# Substitutions in a minibinder against a SpoVG family protein

The surface this binder covers, on a SpoVG family protein from Candidatus Saccharibacteria, is a largely hydrophobic patch where strands meet the end of a helix, bordered by polar and charged loops. Every structure and binding verdict here comes from computation, not from experiment.

Target sequence: MTVSEVNITPVKPTDGLVAFANCVIDGQLYVGSLGVHQLLNGTGYRITYPTKRIGSRQLNYFHPVTKEAGKLIEQAVVAKCIELFERSDEQYDRHSKTTHTRT

Starting binder, 83 residues: MDDYILRKEFAFSKDDSVVELPDSNDLSATLPKDATNIVFIFRVKKKGKKYPVFAQVSLKPGSTLKDALKKAEKKAEEFMKQL

Folding the sequences together gives this model.
């Protein structure tokens, strides 16, 4: 299974949700509205699949049916989140970023 | 917070869409008038661990990036006291 065309859309943070994600599976199936959540301890991101609330239940619109598929999607999305949110350019510190491009 | 690096910022309109920001290196730049909120993402080091800290600030018309950043740093410091 191939995950491609990963796009991250930042949102106003609410209860750990920091973005939505979308991607293409096997160049064939667009999947969107993946929630991207930052963990409270700040150590990473997790994804959630879109749900509809019916009474007290949360029902998925779609989800992976294998652990491997779920891991591939999450790894691709999280890698893009780190790229977007956590640039690791060691040349940028707090003071030098006031004088140079930071993104 | 002496051990932090500002990584990214994103601004949002009142309809929660992303607003394009001016050159991120010009802290004196006035933020777009349609931006109602801005989020700063810091990398903070505490007790040997690194944390991405998301600090959100509400904007008033005429706010500069510098003014918003000062408020965001204060919020990030309060969050780090809880870790």
């Amino acid at each position: 299974m191939t995950v491609s065309e990963v796009n991250i859309t930042p949102v106003k943070p609410t209860d750990g949700l920091v973005a939505f994600a979308n991607c293409v599976i096997d160049g064939q199936l667009y999947v969107g509205s993946l929630g991207v959540h930052q963990l409270l301890n700040g150590t990473g991101y997790r994804i959630t699949y879109p749900t509809k609330r019916i009474g007290s239940r949360q029902l998925n619109y779609f989800h992976p049916v294998t652990k491997e598929a779920g891991k591939l999607i999450e790894q691709a999305v999280v890698a893009k989140c780190i790229e977007l949110f956590e640039r690791s350019d060691e040349q940028y510190d707090r003071h030098s970023k006031t004088t140079h491009t930071r993104t | 917070m002496d051990d932090y690096i500002l990584r990214k910022e994103f601004a949002f309109s009142k309809d929660d869409s992303v607003v394009e920001l001016p050159d991120s290196n010009d802290l004196s730049a006035t933020l777009p008038k349609d931006a109602t909120n801005i989020v700063f993402i810091f990398r903070v080091k505490k007790k040997g661990k690194k944390y991405p800290v998301f600090a959100q600030v509400s904007l008033k018309p005429g706010s500069t990036l510098k003014d918003a950043l000062k408020k965001a740093e204060k919020k990030a410091e309060e969050f780090m006291k809880q870790l």

The binder lays its three-stranded sheet across this patch. Each round tests a variant against the parent sequence, the best design so far, and its substitutions carry forward only if it outperforms that parent.

## Round 1: S24E

Binder loop residue S24 hydrogen-bonds to the backbone of target R102. What happens with glutamate in its place?

The variant underperforms in silico. The model cannot place it reliably, so its contacts are unknown, but a longer, charged side chain may fit poorly where serine reaches the backbone.

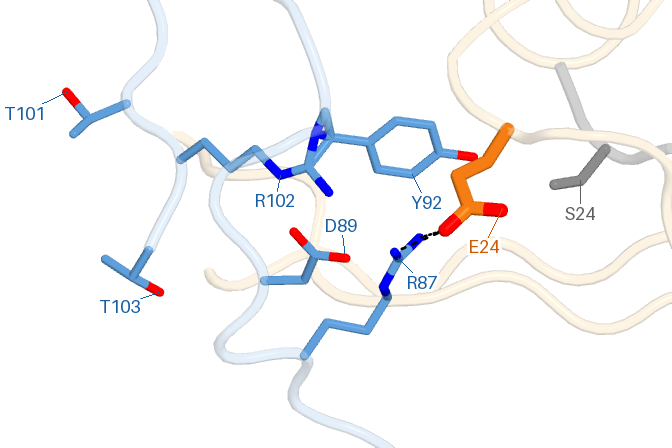
S24E near target Y92, T101 and R102, with the old side chain gray, the new one orange and target residues blue. In every panel, a dashed line is a polar contact in that particular model; the text goes by what most predictions agree on, which may be fewer bonds.

## Round 2: F54Q

F54, on the binder's third strand, nestles among target V18, Q38, Y45 and F85. How does glutamine fare there?

It is less likely to bind, by the model, and no dependable complex emerges. A polar amide probably cannot replace an aromatic ring in this mostly hydrophobic pocket.

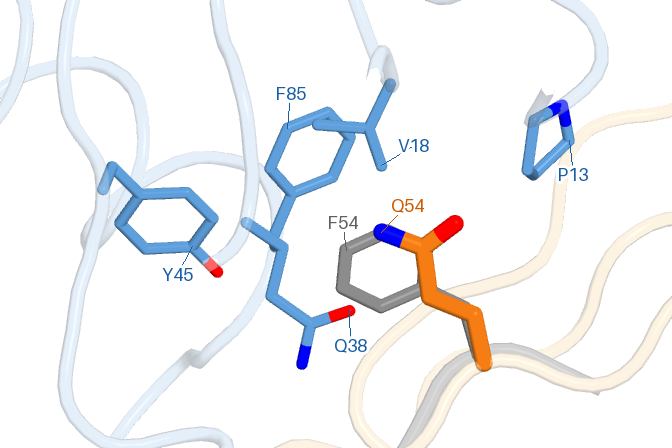
F54Q laid onto the parent's pose, among target V18, Q38, Y45 and F85.

## Round 3: P52D

On the same strand, P52 touches target E86 and hydrogen-bonds through its backbone to target Q38. What does aspartate do?

It outperforms the parent sequence by a wide margin in silico and is carried forward. The binder shifts, and D52 keeps the Q38 bond, touches target T43 and forms a backbone-to-backbone hydrogen bond with target G42. Binder N37, K49 and F79 also gain contacts. Proline lacks an amide hydrogen and restricts the chain, so the benefit plausibly comes from freeing the backbone, despite the like charge now close to E86.

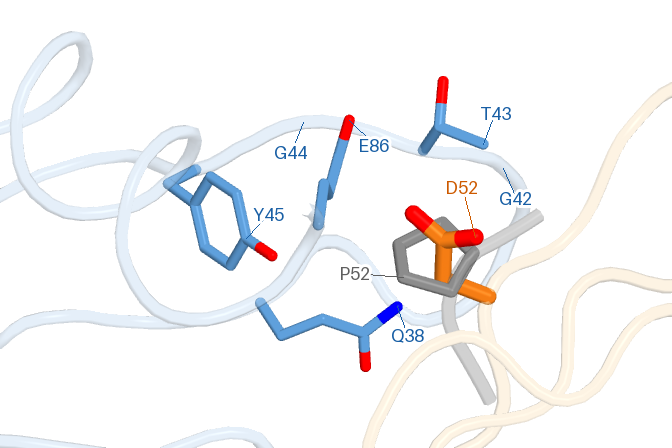
P52D beside target Q38, G42, T43 and E86.

## Round 4: Y4F, L65F and E73R

Binder loop residue Y4 grazes target S96, while helix residues L65 and E73 have no lasting target contact. What follows from changing all three?

Binding becomes far less likely, by the model, which finds no trustworthy arrangement. The lost hydroxyl, the added bulk and the reversed charge cannot be separated as causes.

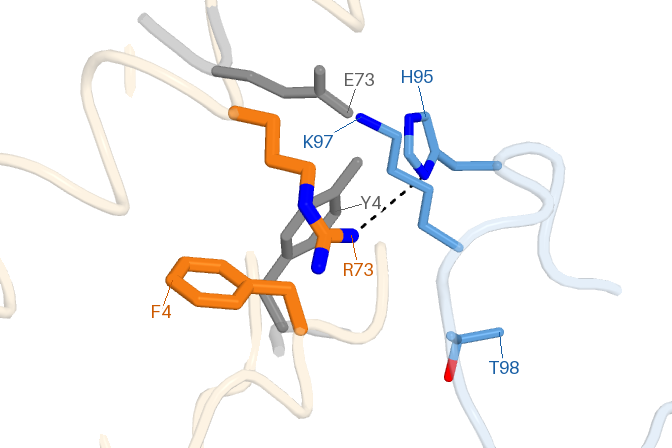
E73R and Y4F near target H95, K97 and T98.

## Round 5: N25H

N25 sits in a binder loop without a regular partner on the target. Does histidine change anything?

The variant performs about the same in silico. H25 brushes target Y92 and R94, apparently too lightly to matter.

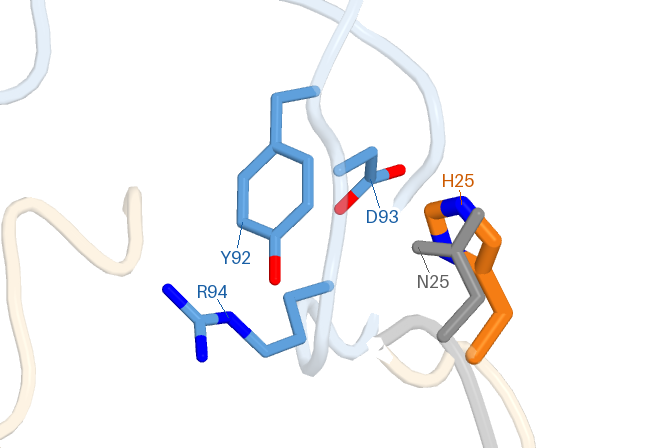
N25H near target Y92, D93 and R94.

## Round 6: L69Y

L69, in the binder's helix, makes no sustained contact with the target. How does the larger tyrosine compare?

It is about as likely to bind, by the model. Y69 also stays out of the interface, which may explain the tie, although binder Y51 loses contact with target G42.

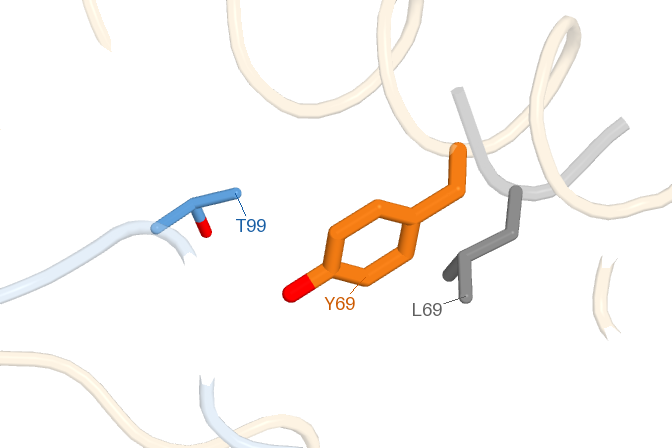
L69Y with target T99.

## Round 7: I5V, D23N and D52V

Binder I5 rests against target Y92, D23 skims target Q91, and D52 bonds through its backbone to target Q38 and G42. What do two valines and an asparagine bring?

The result is roughly a draw in silico. V5 still meets Y92, N23 has no steady partner, and V52 keeps both backbone bonds while touching target E86. The pose shifts, gaining some contacts and losing others, including the salt bridge from binder R43 to E86. Aspartate itself seems dispensable at 52, consistent with a backbone effect.

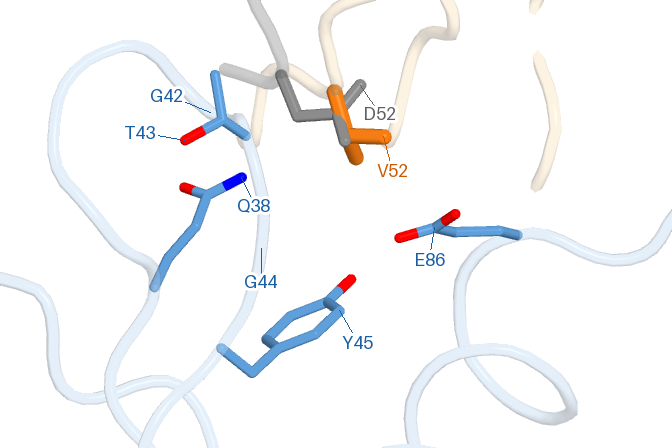
D52V beside target Q38, G42 and E86.

## Round 8: K50R

K50, on the binder's third strand, only brushes target G42 and T43. How does arginine, with the same charge, compare?

It underperforms badly in silico, and the binder's placement becomes uncertain. Lysine's faint contacts do not explain so large a loss.

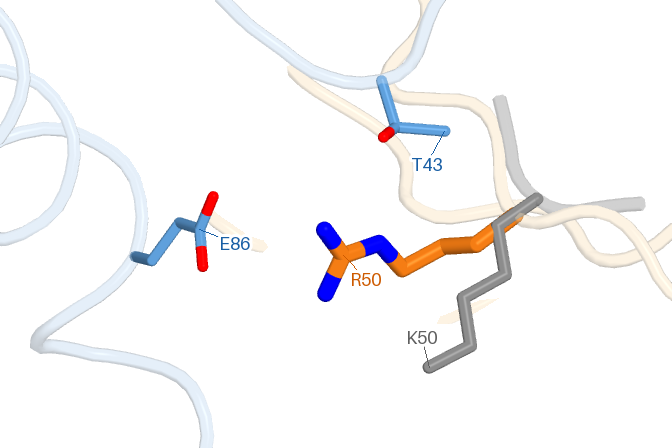
K50R near target T43 and E86.

## Round 9: R43Y

R43, on the binder's second strand, forms a salt bridge with target E86. What if it becomes tyrosine?

By the model, this variant is far less likely to bind, and no clear docking is found. A neutral ring cannot pair with the carboxylate as arginine does, which is the probable cause.

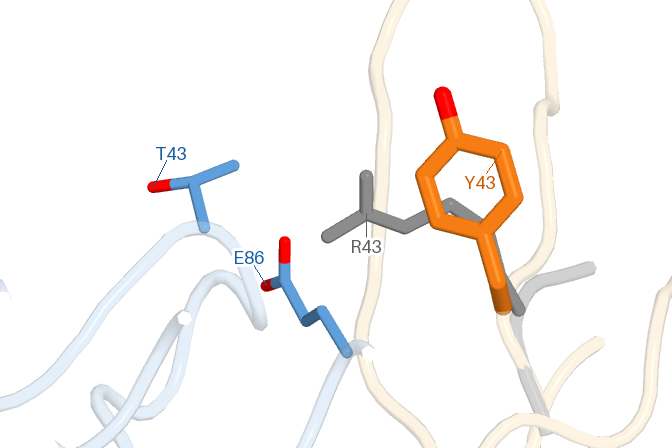
R43Y beside target T43 and E86.

## Round 10: Y4D

Binder Y4 makes glancing contact with target S96. What does aspartate do here, as a lone substitution?

It underperforms heavily in silico, with no reliable pose. Both variants lacking Y4 fare poorly, so tyrosine may matter more than its contact suggests, though only this round isolates the position.

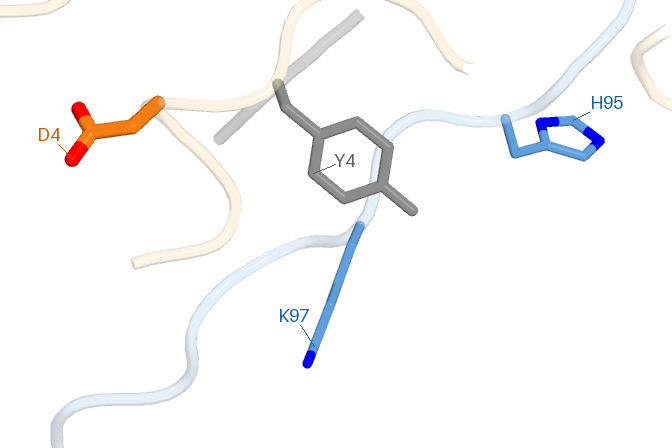
Y4D laid onto the parent's pose, near target H95 and K97.

## Round 11: D3T, D16Q and N25Y

Of these binder loop residues, only D16 engages the target steadily, through a salt bridge to K12. How does the trio fare?

The model rates binding as far less likely and cannot settle on a complex. Losing the bridge is a reasonable suspect, but either other substitution could contribute.

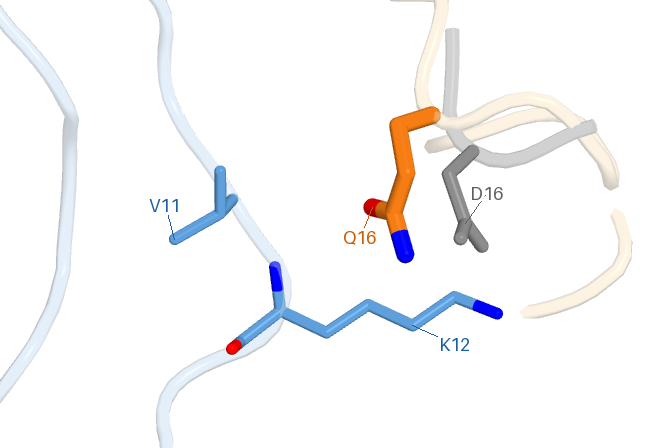
D16Q laid onto the parent's pose, beside target V11 and K12.

## Round 12: I5V

I5, on the binder's first strand, leans on target Y92. What does valine do by itself?

The two designs are about level in silico. V5 still reaches Y92, so isoleucine's extra carbon appears unnecessary.

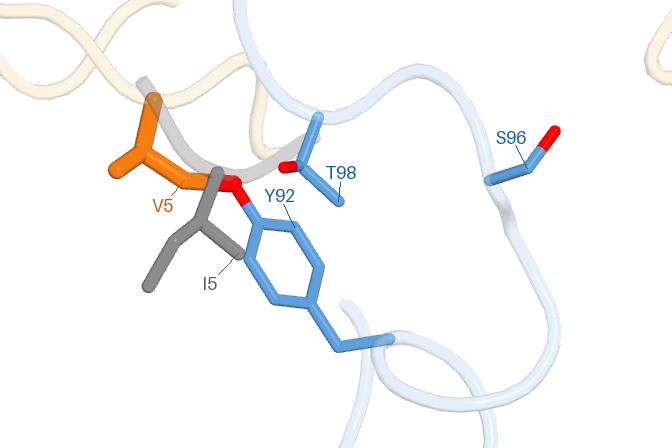
I5V near target Y92, S96 and T98.

## Round 13: E20R, I41V and D52T

Binder loop residue E20 has no stable target contact, I41 on the second strand meets target F85, and D52 lies near the like-charged target E86. What comes of replacing them together?

The variant outperforms the parent sequence in silico, and all three substitutions are kept. R20 remains unengaged and V41 still meets F85. T52 retains both backbone bonds and now touches and hydrogen-bonds to E86. As the pose shifts, binder L6 and K8 gain contacts at the end of the target's helix, while R7, K49 and Y51 lose some. Trading repulsion for a hydrogen bond is a plausible reason, but no single substitution can claim the gain.

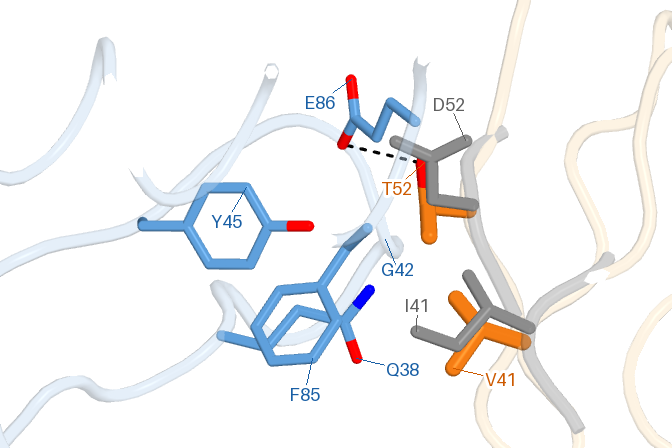
D52T and I41V, with the old binder laid onto the new pose, near target Q38, G42, F85 and E86.

## Round 14: Y51H

Y51, on the binder's third strand, now lies against target T43. How does histidine compare?

It is more likely to bind, by the model, and joins the parent sequence. The binder shifts, H51 hydrogen-bonds to the backbone of target N41, and binder F79 settles against N41 too. The smaller polar ring may fit this loop more closely.

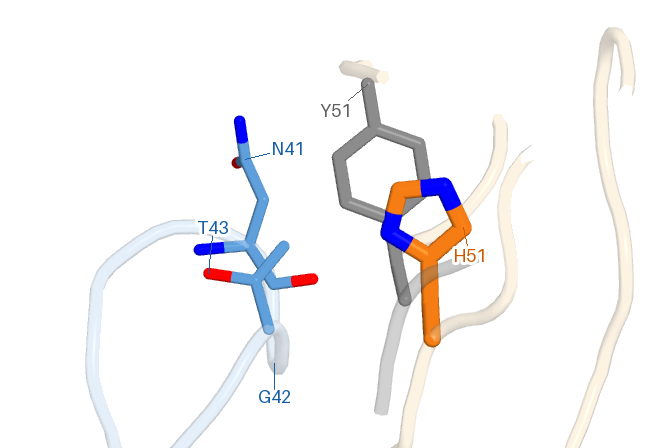
Y51H beside target N41, G42 and T43.

## Round 15: L69Y

Binder L69 still has no lasting target contact. What does tyrosine do in the current parent sequence?

This time it underperforms in silico. Y69 stays unengaged, but the pose moves: binder L6 loses target E86 and R87, and binder K8 loses its bond to target L84, while binder S13 gains one to target K12. The effect seems indirect and dependent on the surrounding sequence.

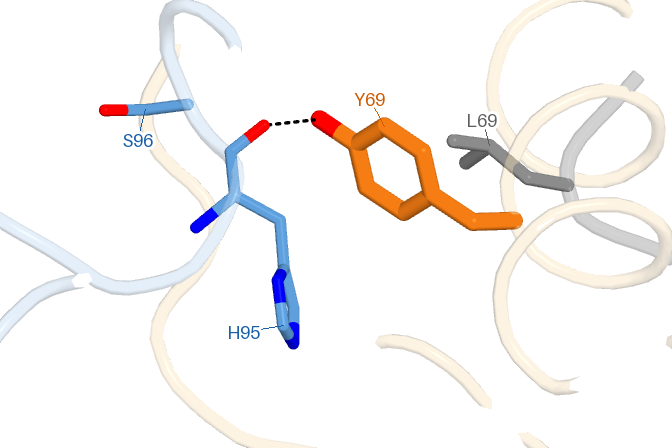
L69Y with target H95 and S96.

## Round 16: V18P

The binder's V18, in a loop, lightly touches target P10. What does proline change?

Binding is about equally likely, by the model. P18 rests against target T103, a contact at the chain's end that apparently adds little.

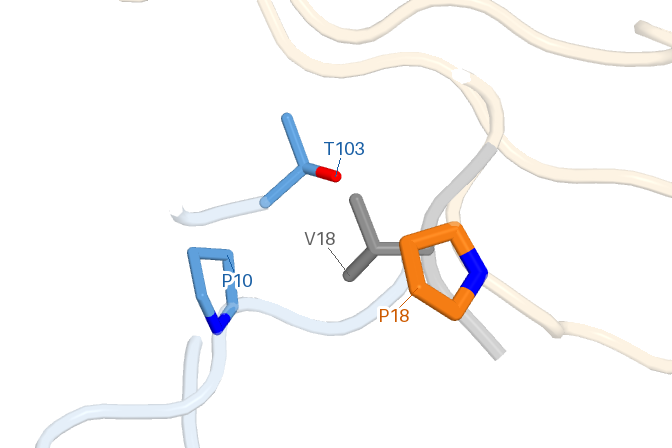
Binder V18P near target P10 and T103.

## Round 17: K8I

K8, on the binder's first strand, hydrogen-bonds to the backbones of target E83, L84 and R87, lies along L84 and F85, and forms a salt bridge with D89. How does isoleucine fare?

It underperforms by a large margin in silico. I8 retains only the F85 contact. Lysine's amino group probably caps exposed carbonyls at the helix end while pairing with D89, and a hydrocarbon can do neither.

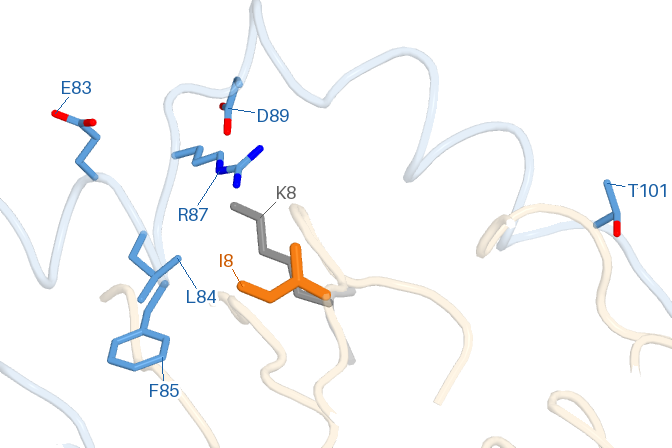
K8I among target E83, L84, F85, R87 and D89.

## Round 18: V41Q

Binder V41 sits against target F85. What happens with glutamine?

The design is far less likely to bind, by the model, and its position on the target is unresolved. Isoleucine and valine both serve here, suggesting that the ring of F85 needs a nonpolar neighbour.

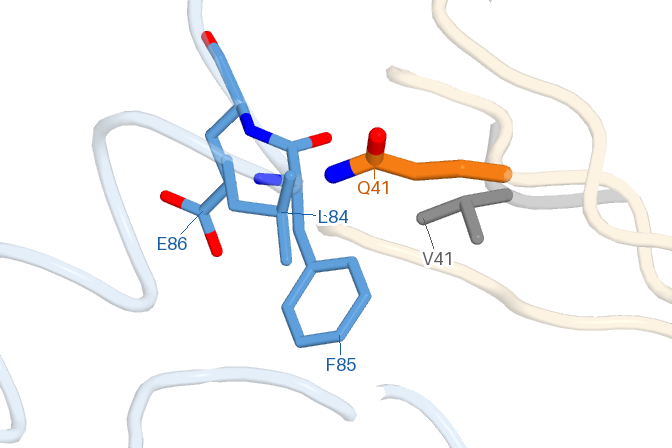
V41Q laid onto the parent's pose, beside target L84, F85 and E86.

## Round 19: F10Y

F10, on the binder's first strand, fits among target P10, L84 and F85. What does adding a hydroxyl do?

The variant underperforms in silico. Y10 keeps P10 and F85 but loses L84, and the shifted pose separates binder L6 from target R87. The hydroxyl may be hard to accommodate in this nonpolar space.

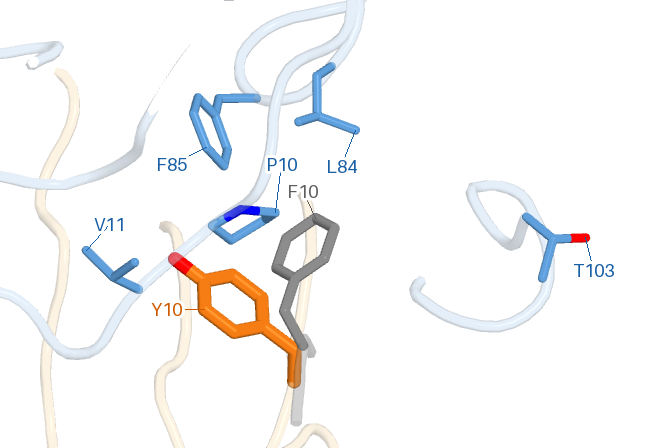
F10Y among target P10, L84 and F85.

## What this target wants from a binder

The best design comes from round 14 and carries E20R, I41V, Y51H and P52T relative to the start. It far outperforms the starting binder in silico, with a confidently predicted interface.

Final sequence: MDDYILRKEFAFSKDDSVVRLPDSNDLSATLPKDATNIVFVFRVKKKGKKHTVFAQVSLKPGSTLKDALKKAEKKAEEFMKQL

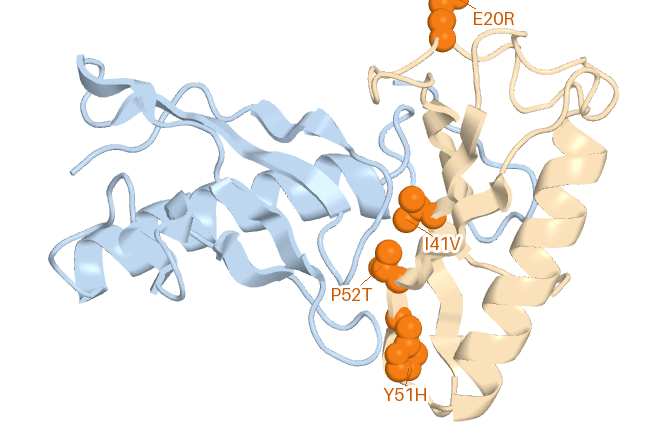
The final complex, with the target pale blue, the binder pale orange and side chains that differ from the start as orange spheres.

The predictions favor a hydrophobic centre around target F85, with phenylalanine at binder positions 10 and 54 and valine or isoleucine at 41. Binder F12 and V39 extend this surface along target P10 to P13, though neither is varied here.

Around that centre, they favor complementary charges: binder K8 at the helix end and target D89, binder R43 opposite target E86 and, less certainly, binder D16 opposite target K12. Beside target N41 and G42, they favor histidine at binder position 51 and a residue at 52 with a free backbone amide. Threonine supplies that amide and also hydrogen-bonds to E86.

The predictions argue against proline at 52, added polar groups in the centre, and removing the charges at 8 or 43. They also favor keeping binder Y4, S24, K50 and L69, where substitutions can be costly even though contact with the target is modest or absent.